Reshaping a minibinder's interface with SpoIIID

The starting design was a 66-residue minibinder that laid its first helix against a largely helical patch of SpoIIID, a bacterial transcriptional regulator of sporulation. All structures and outcomes here were computed, not measured, with each effect judged at the predicted interface.

Target sequence: MNPLIHNRVLEVAYYVLDTKKTVREVAPLFKVSKSTIHKDLTYRLPKINEKLYQHVKKILNHHKEIRHIRGGEATKRKYLARKNNYTK

Starting design: SIEEEFERLFYVFLVHKRIFLNFVLKLNAGGGDDDDEDDAEEFSERKSEFLSSLSRFISFLLKQLQ

Modelled complex:
């Protein structure tokens, strides 16, 4: 594995553990794509440190759960706002 | 373990340092005409995060000297 990539994977992993930020929030801070961060944390990280990967995976799964809930709430809020804007 | 805690705190410090320095370099490059108040707030946040990570790492190192 390229030493620069190896170091970035560990930096991203420990940053996510420390901050609990999402892949979307982290990607611009490291100046790489969301796809690159996702690959770092799901494909590359298990090859470097399986224990660390399991901790990071729990955080990523939590973000997926929240995103599903928040997406549903955002859609519901938009729908209700439209309904209220129609003249009754 | 001590090695695991060292690795964690060291990487956290290095990451916050890099993120803070990248932000400082962005401000010096004068790229966008973003709101100066938003930049000042982000600068303060990045600096605080960096100094906190440094403090945690130094405290760990000092503990090892006891």
């Amino acid at each position: 594995m390229n030493p620069l990539i190896h170091n970035r994977v560990l930096e991203v992993a420990y940053y996510v553990l420390d901050t609990k930020k999402t892949v979307r929030e982290v990607a611009p801070l490291f100046k790489v794509s969301k796809s690159t961060i996702h690959k770092d944390l799901t494909y590359r990280l298990p090859k470097i440190n399986e224990k660390l990967y399991q901790h990071v995976k729990k955080i990523l799964n939590h973000h997926k759960e929240i995103r599903h809930i928040r997406g549903g709430e955002a859609t519901k809020r938009k729908y209700l706002a439209r309904k209220n804007n129609y003249t009754k | 373990s001590i090695e695991e805690e060292f690795e964690r705190l060291f990487y956290v410090f290095l990451v916050h340092k890099r993120i803070f320095l990248n932000f400082v370099l962005k401000l010096n490059a004068g790229g966008g005409d973003d709101d100066d108040e938003d930049d000042a707030e982000e600068f303060s946040e990045r600096k605080s995060e960096f100094l906190s990570s440094l403090s945690r790492f130094i405290s760990f190192l000092l503990k090892q000297l006891q």

Along that helix, binder Tyr11, Val12, Val15 and Ile19 covered a surface built around target Tyr14, Tyr15, Leu29 and Phe30. Binder Glu4 and Arg18 formed salt bridges with target Lys51 and Glu11, respectively. Binder His16 hydrogen-bonded to target Asp18, which also paired with Arg56 from the binder's second helix.

The first mutant, R8L, replaced a binder arginine that rested on target Tyr14. The swap was predicted to be about neutral and was not kept. Leucine still lay against Tyr14, while some contacts elsewhere came and went, suggesting that this packing did not need a positive charge.

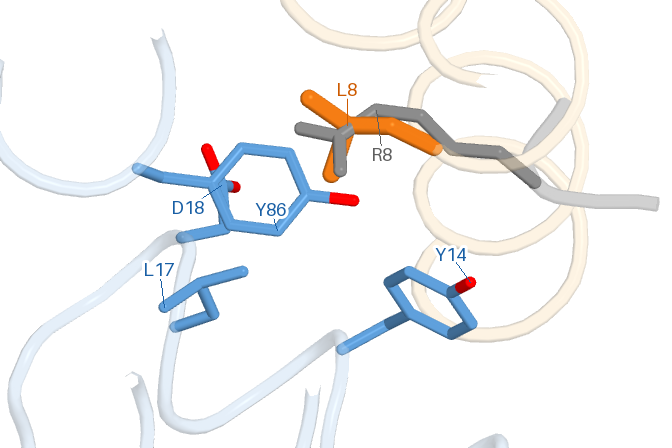
R8L near target Tyr14, Leu17, Asp18 and Tyr86, with the old side chain gray, the new one orange and target residues blue. In every panel, a dashed line is a polar contact in that particular model; the discussion ignores those that don't recur across predictions.

L14H and V15L changed binder Leu14, which had no consistent partner, and Val15, which nestled among target Glu11, Tyr15 and Phe30. Predicted engagement faded sharply. The mutant could not be placed reliably on the target. Leucine may have been too bulky for the valine's site, though the histidine could also have contributed.

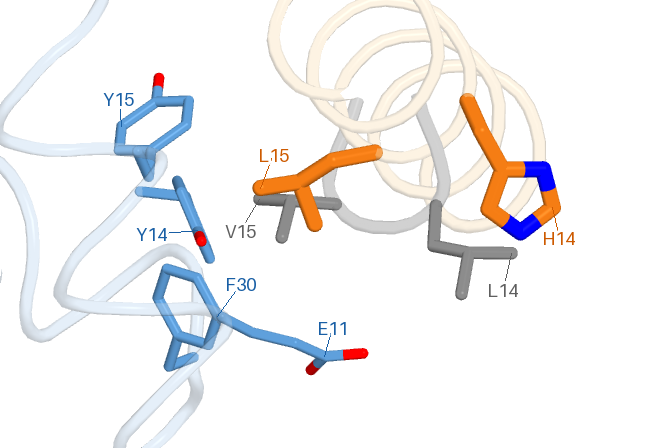
V15L and L14H beside target Glu11, Tyr14, Tyr15 and Phe30.

V15R and R18N altered the same valine along with binder Arg18, which paired with target Glu11 and leaned on Phe30. The computed verdict on binding was much worse, and no dependable complex emerged. Putting a long, charged side chain into an aromatic site while removing a salt bridge was plausibly costly on both counts.

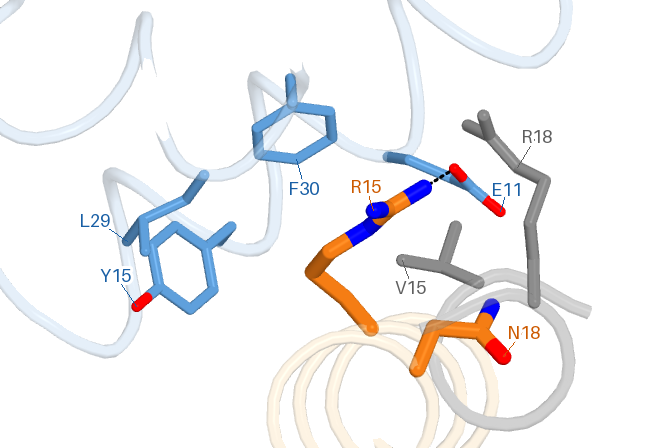
V15R and R18N beside target Glu11, Tyr15, Leu29 and Phe30.

L14E and I19S replaced the binder's unengaged Leu14 and its Ile19, which lay against target Tyr15 and Leu29. Predicted affinity sank far below that of the working design. Binder Glu14 found no lasting partner and Ser19 only grazed target Leu29, so lost hydrophobic packing was a likely cause.

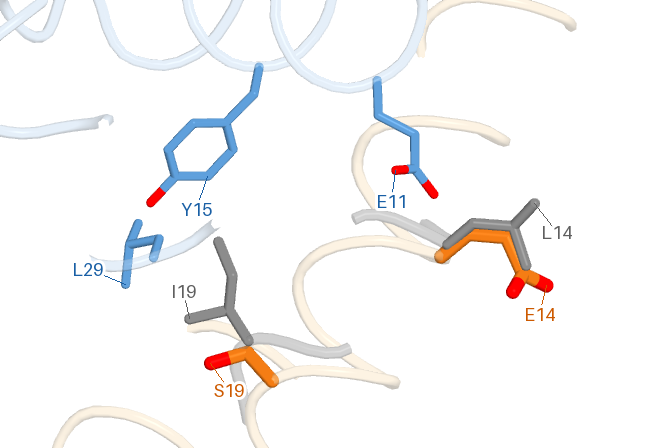
I19S and L14E with target Glu11, Tyr15 and Leu29.

E7L and R56Y changed binder Glu7, which both packed against and hydrogen-bonded to target Tyr14, and binder Arg56, the partner of target Asp18. The modelled interface bound worse. Leucine merely brushed Tyr14, the new tyrosine made no regular contact, and binder His16 lost its bond to Asp18. The missing polar links probably mattered, although the swaps could not be separated.

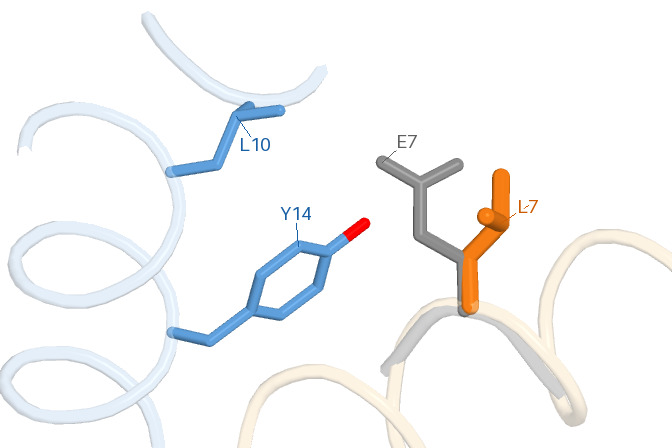
E7L with target Leu10 and Tyr14.

I19H and R46E replaced the isoleucine lying on target Tyr15 and Leu29, and an arginine close to the similarly charged target Lys21. In the prediction, the pair severely compromised binding and left the binder's placement uncertain. Reversing the charge might have eased repulsion, but any benefit was perhaps outweighed by a polar ring in a hydrophobic site.

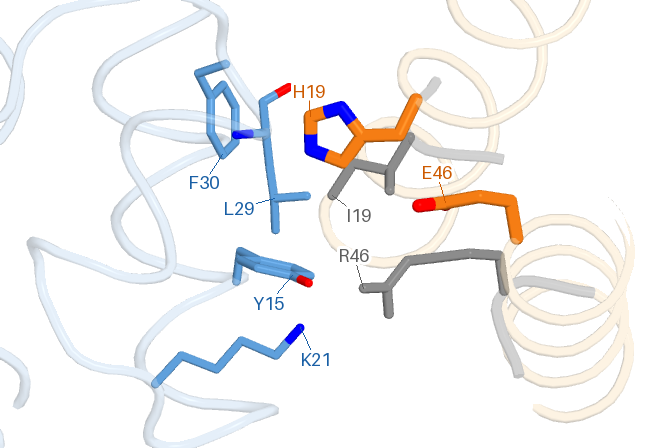
I19H and R46E with target Tyr15, Lys21, Leu29 and Phe30.

E7M and R46Q again changed the glutamate bonded to target Tyr14 and the arginine near target Lys21. Modelled engagement weakened. Methionine hardly reached Tyr14, and glutamine had no stable partner. Removing the like charge apparently did not make up for the glutamate's lost contacts.

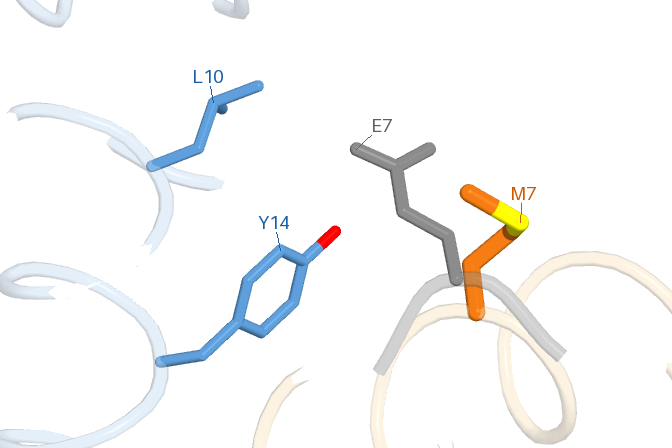
E7M beside target Leu10 and Tyr14.

R8E and N22Y replaced binder Arg8, on target Tyr14, and binder Asn22, which skimmed target Lys31. The predicted verdict was roughly steady binding, so the starting sequence remained the working design. Binder Glu8 still met Tyr14, Tyr22 settled against Lys31, and Ile19 reached target Phe30. The added packing brought no clear benefit, and the positive charge at position 8 again seemed dispensable.

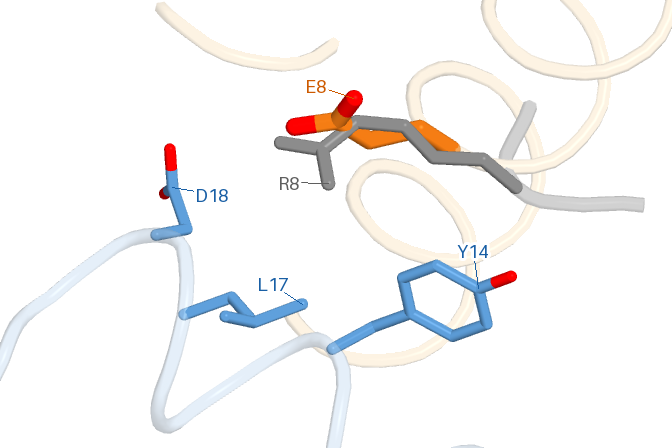
R8E with target Tyr14, Leu17 and Asp18.

E7D shortened the glutamate bonded to target Tyr14, while E49P replaced one in glancing contact with target Lys21. Expected affinity fell below the working design's. Aspartate kept the packing without the hydrogen bond, and proline had no lasting target contact. Binder His16 lost its bond to target Asp18, and binder Arg46 no longer sat near Lys21. Aspartate may have been too short, and proline may have disturbed the second helix.

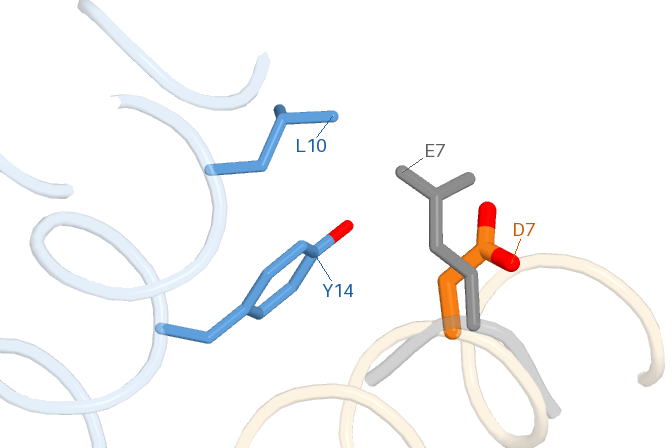
E7D near target Leu10 and Tyr14.

H16I and N22I changed binder His16, which lay on target Tyr15 and bonded to Asp18, and binder Asn22, at the edge of target Lys31. The mutant was predicted to bind far worse, with no trustworthy arrangement on the target. Isoleucine's side chain cannot form the histidine's hydrogen bond, which offered one possible explanation.

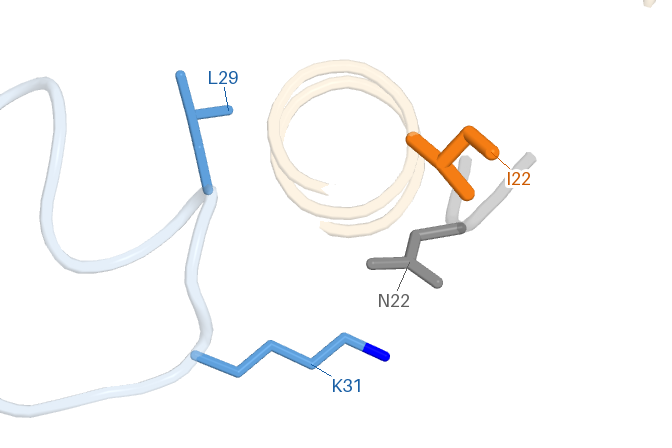
N22I overlaid on the working design's pose, with target Leu29 and Lys31.

V15I and R18V enlarged the valine among target Glu11, Tyr15 and Phe30 and replaced the arginine paired with Glu11. The calculation indicated badly compromised binding, without a credible docked structure. Valine could not supply the salt bridge, and even one added carbon may have crowded binder position 15.

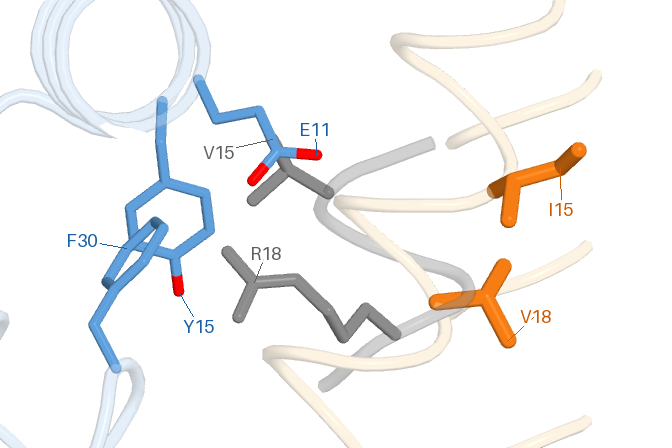
V15I and R18V overlaid on the working design's pose, with target Glu11, Tyr15 and Phe30.

K26Y replaced a lysine on the binder's first helix that had no regular contact with the target. Predicted engagement strengthened, and this mutant became the working design. The tyrosine had no steady partner either, although binder Ile19 now reached target Phe30. The effect may have been indirect, but that contact had also appeared in neutral mutants and did not explain the gain.

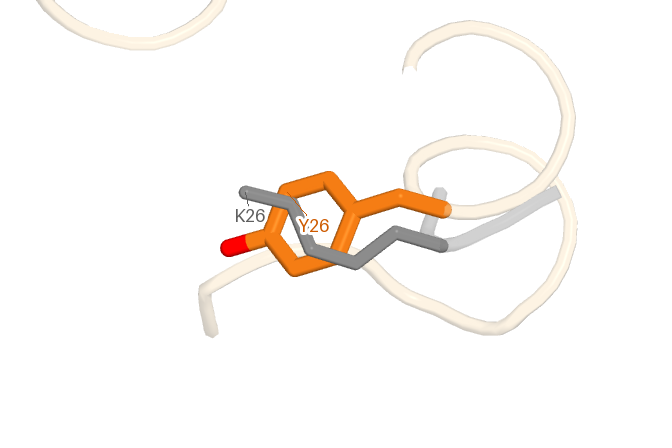
K26Y, with no target residue near enough to be drawn.

R8Y and L54R changed binder Arg8, resting on target Tyr14, and binder Leu54, which had no consistent target contact. The computed verdict was improved binding, and both swaps joined K26Y in the working design. Binder Tyr8 spread across target Tyr14, Leu17 and Asp18 and hydrogen-bonded to Asp18, while binder Glu49 gained a bond to target Tyr15. The new arginine stayed unengaged. Tyrosine's broad ring and hydroxyl were the likelier source of the gain, though neither swap was tried alone.

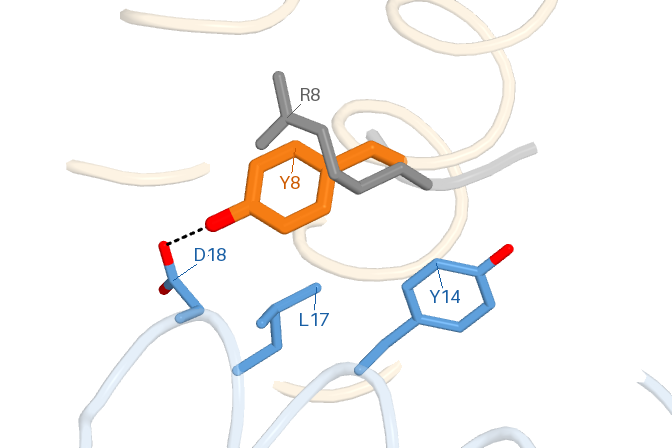
R8Y beside target Tyr14, Leu17 and Asp18.

E45Q neutralized binder Glu45, which in the working design formed a salt bridge with target Lys21. Predicted affinity dropped far below the working design's, and the binding geometry became uncertain. Because glutamine is nearly the same size, the result suggested that charge mattered here, at least in this sequence.

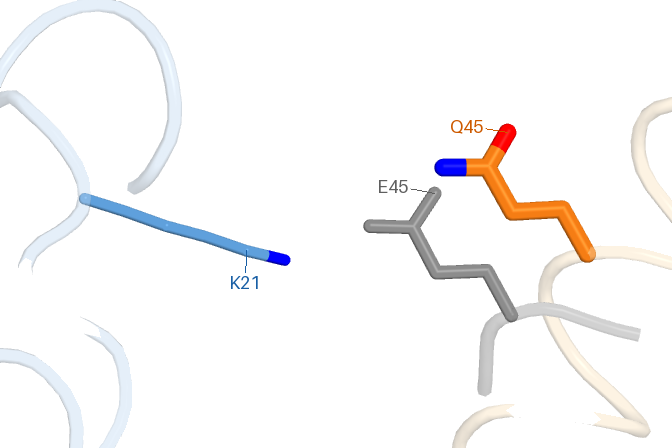
E45Q overlaid on the working design's pose, with target Lys21.

R18A trimmed away the binder arginine paired with target Glu11. The modelled mutant bound much worse and had no reliable position on the target. This single swap showed that Arg18 itself mattered to the prediction, probably through its salt bridge, in line with the earlier mutants carrying asparagine or valine there.

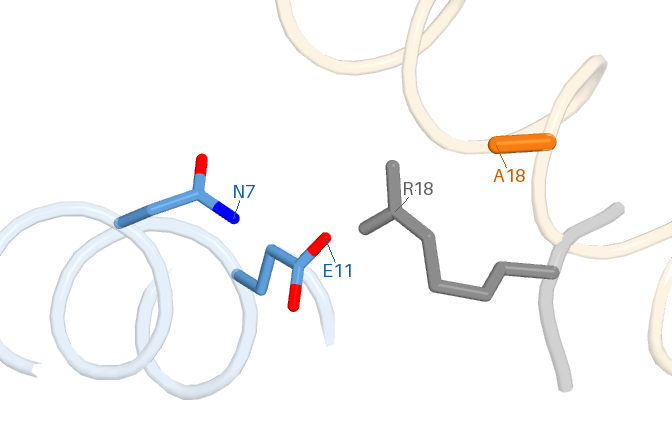
R18A overlaid on the working design's pose, with target Asn7 and Glu11.

E7F and R46Y put aromatic rings in place of the glutamate bonded to target Tyr14 and the arginine near target Lys21. Together they were predicted to weaken binding. Binder Tyr46 gained packing against target Leu29, but Phe7 scarcely met Tyr14, and binder Glu49 lost its bond to target Tyr15. As with every other replacement of Glu7, its hydrogen bond disappeared, a plausible shared cause.

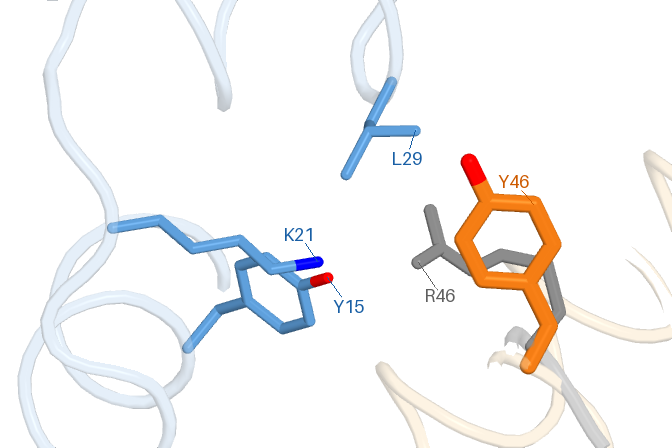
R46Y with target Tyr15, Lys21 and Leu29.

E4R and E49Q changed binder Glu4, paired with target Lys51, and binder Glu49, which now bonded to target Tyr15 and paired with Lys21. Computed engagement fell steeply, leaving no convincing model of the complex. Neither new residue could form a salt bridge with lysine, and the arginine may also have repelled Lys51.

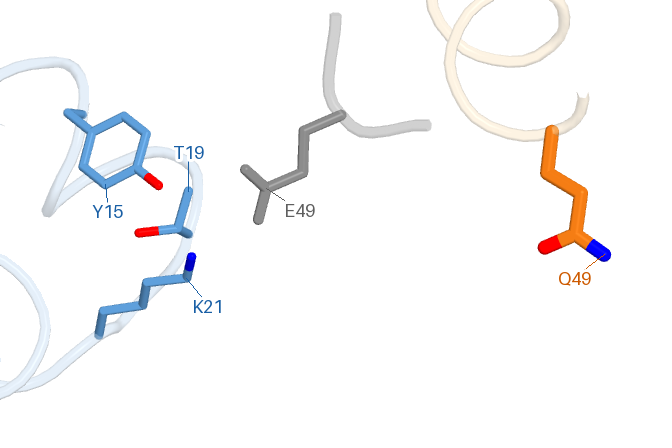
E49Q overlaid on the working design's pose, with target Tyr15, Thr19 and Lys21.

Y8F and I19M removed the binder hydroxyl bonded to target Asp18 and replaced the isoleucine covering target Tyr15, Leu29 and Phe30. The predicted verdict was far worse binding, with the placement too uncertain to read contacts. Either the lost hydroxyl or the exchange of a compact, branched side chain for a flexible one could have been responsible.

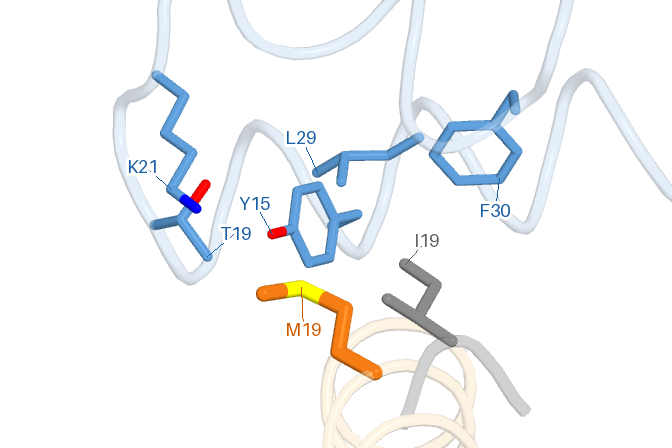
I19M overlaid on the working design's pose, near target Tyr15, Leu29 and Phe30.

L14V and E42I changed binder Leu14, still without a regular partner, and Glu42, which brushed target Leu29. Predicted affinity rose above the working design's, and both swaps were kept. Binder Val14 lightly touched target Glu11, and Ile42 made no steady contact. Binder Ile19, Glu45 and Glu49 lost their respective links to target Phe30, Lys21 and Tyr15. The contacts did not explain the gain, and the Glu45 salt bridge was evidently not always required.

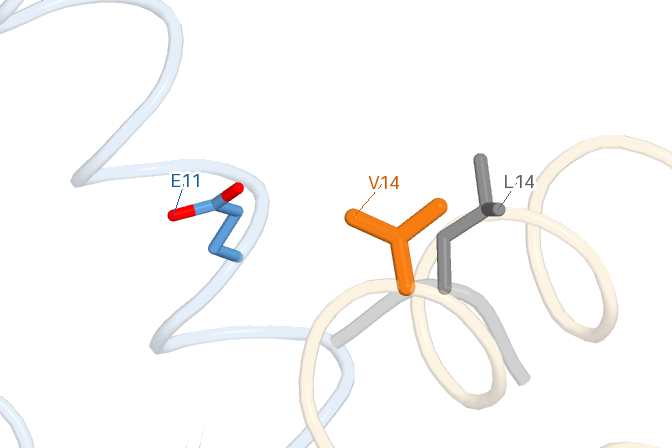
L14V beside target Glu11.

That mutant was the best design overall. It carried R8Y, L14V, K26Y, E42I and L54R, had a confidently modelled interface, and was predicted to bind far better than the start.

Final design: SIEEEFEYLFYVFVVHKRIFLNFVLYLNAGGGDDDDEDDAEIFSERKSEFLSSRSRFISFLLKQLQ

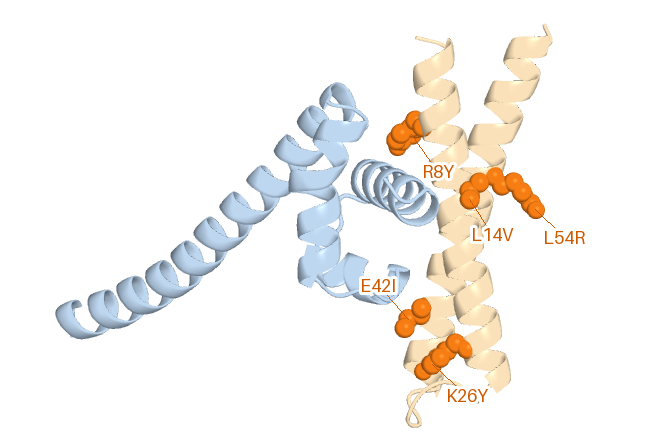
The whole final complex, with the target pale blue, the binder pale orange and side chains that differ from the start as orange spheres.

Against this target, the predictions favored a helix with a hydrophobic center, in which binder Tyr11, Val12, Val15 and Ile19 covered the surface around target Tyr14, Tyr15, Leu29 and Phe30. The first two were never varied. Compact, branched side chains seemed to suit positions 15 and 19, although their replacements always came with a second swap. At position 8, tyrosine offered both wider packing and a hydrogen bond to target Asp18.

Around that center, the predictions favored matched polar partners: binder Arg18 for target Glu11, binder Glu7 for target Tyr14, binder His16 and Arg56 for target Asp18, and binder Glu4 for target Lys51. Arg18 had the most direct support among these. Glutamate was also preferred to glutamine at binder position 45, while Tyr26 and the Val14 and Ile42 pair helped for reasons the contacts left open. The changes to avoid, as far as the predictions could tell, were added bulk at position 15, polar or flexible residues at 19, proline within the second helix, and trading an established hydrogen bond or salt bridge for a hydrophobic side chain.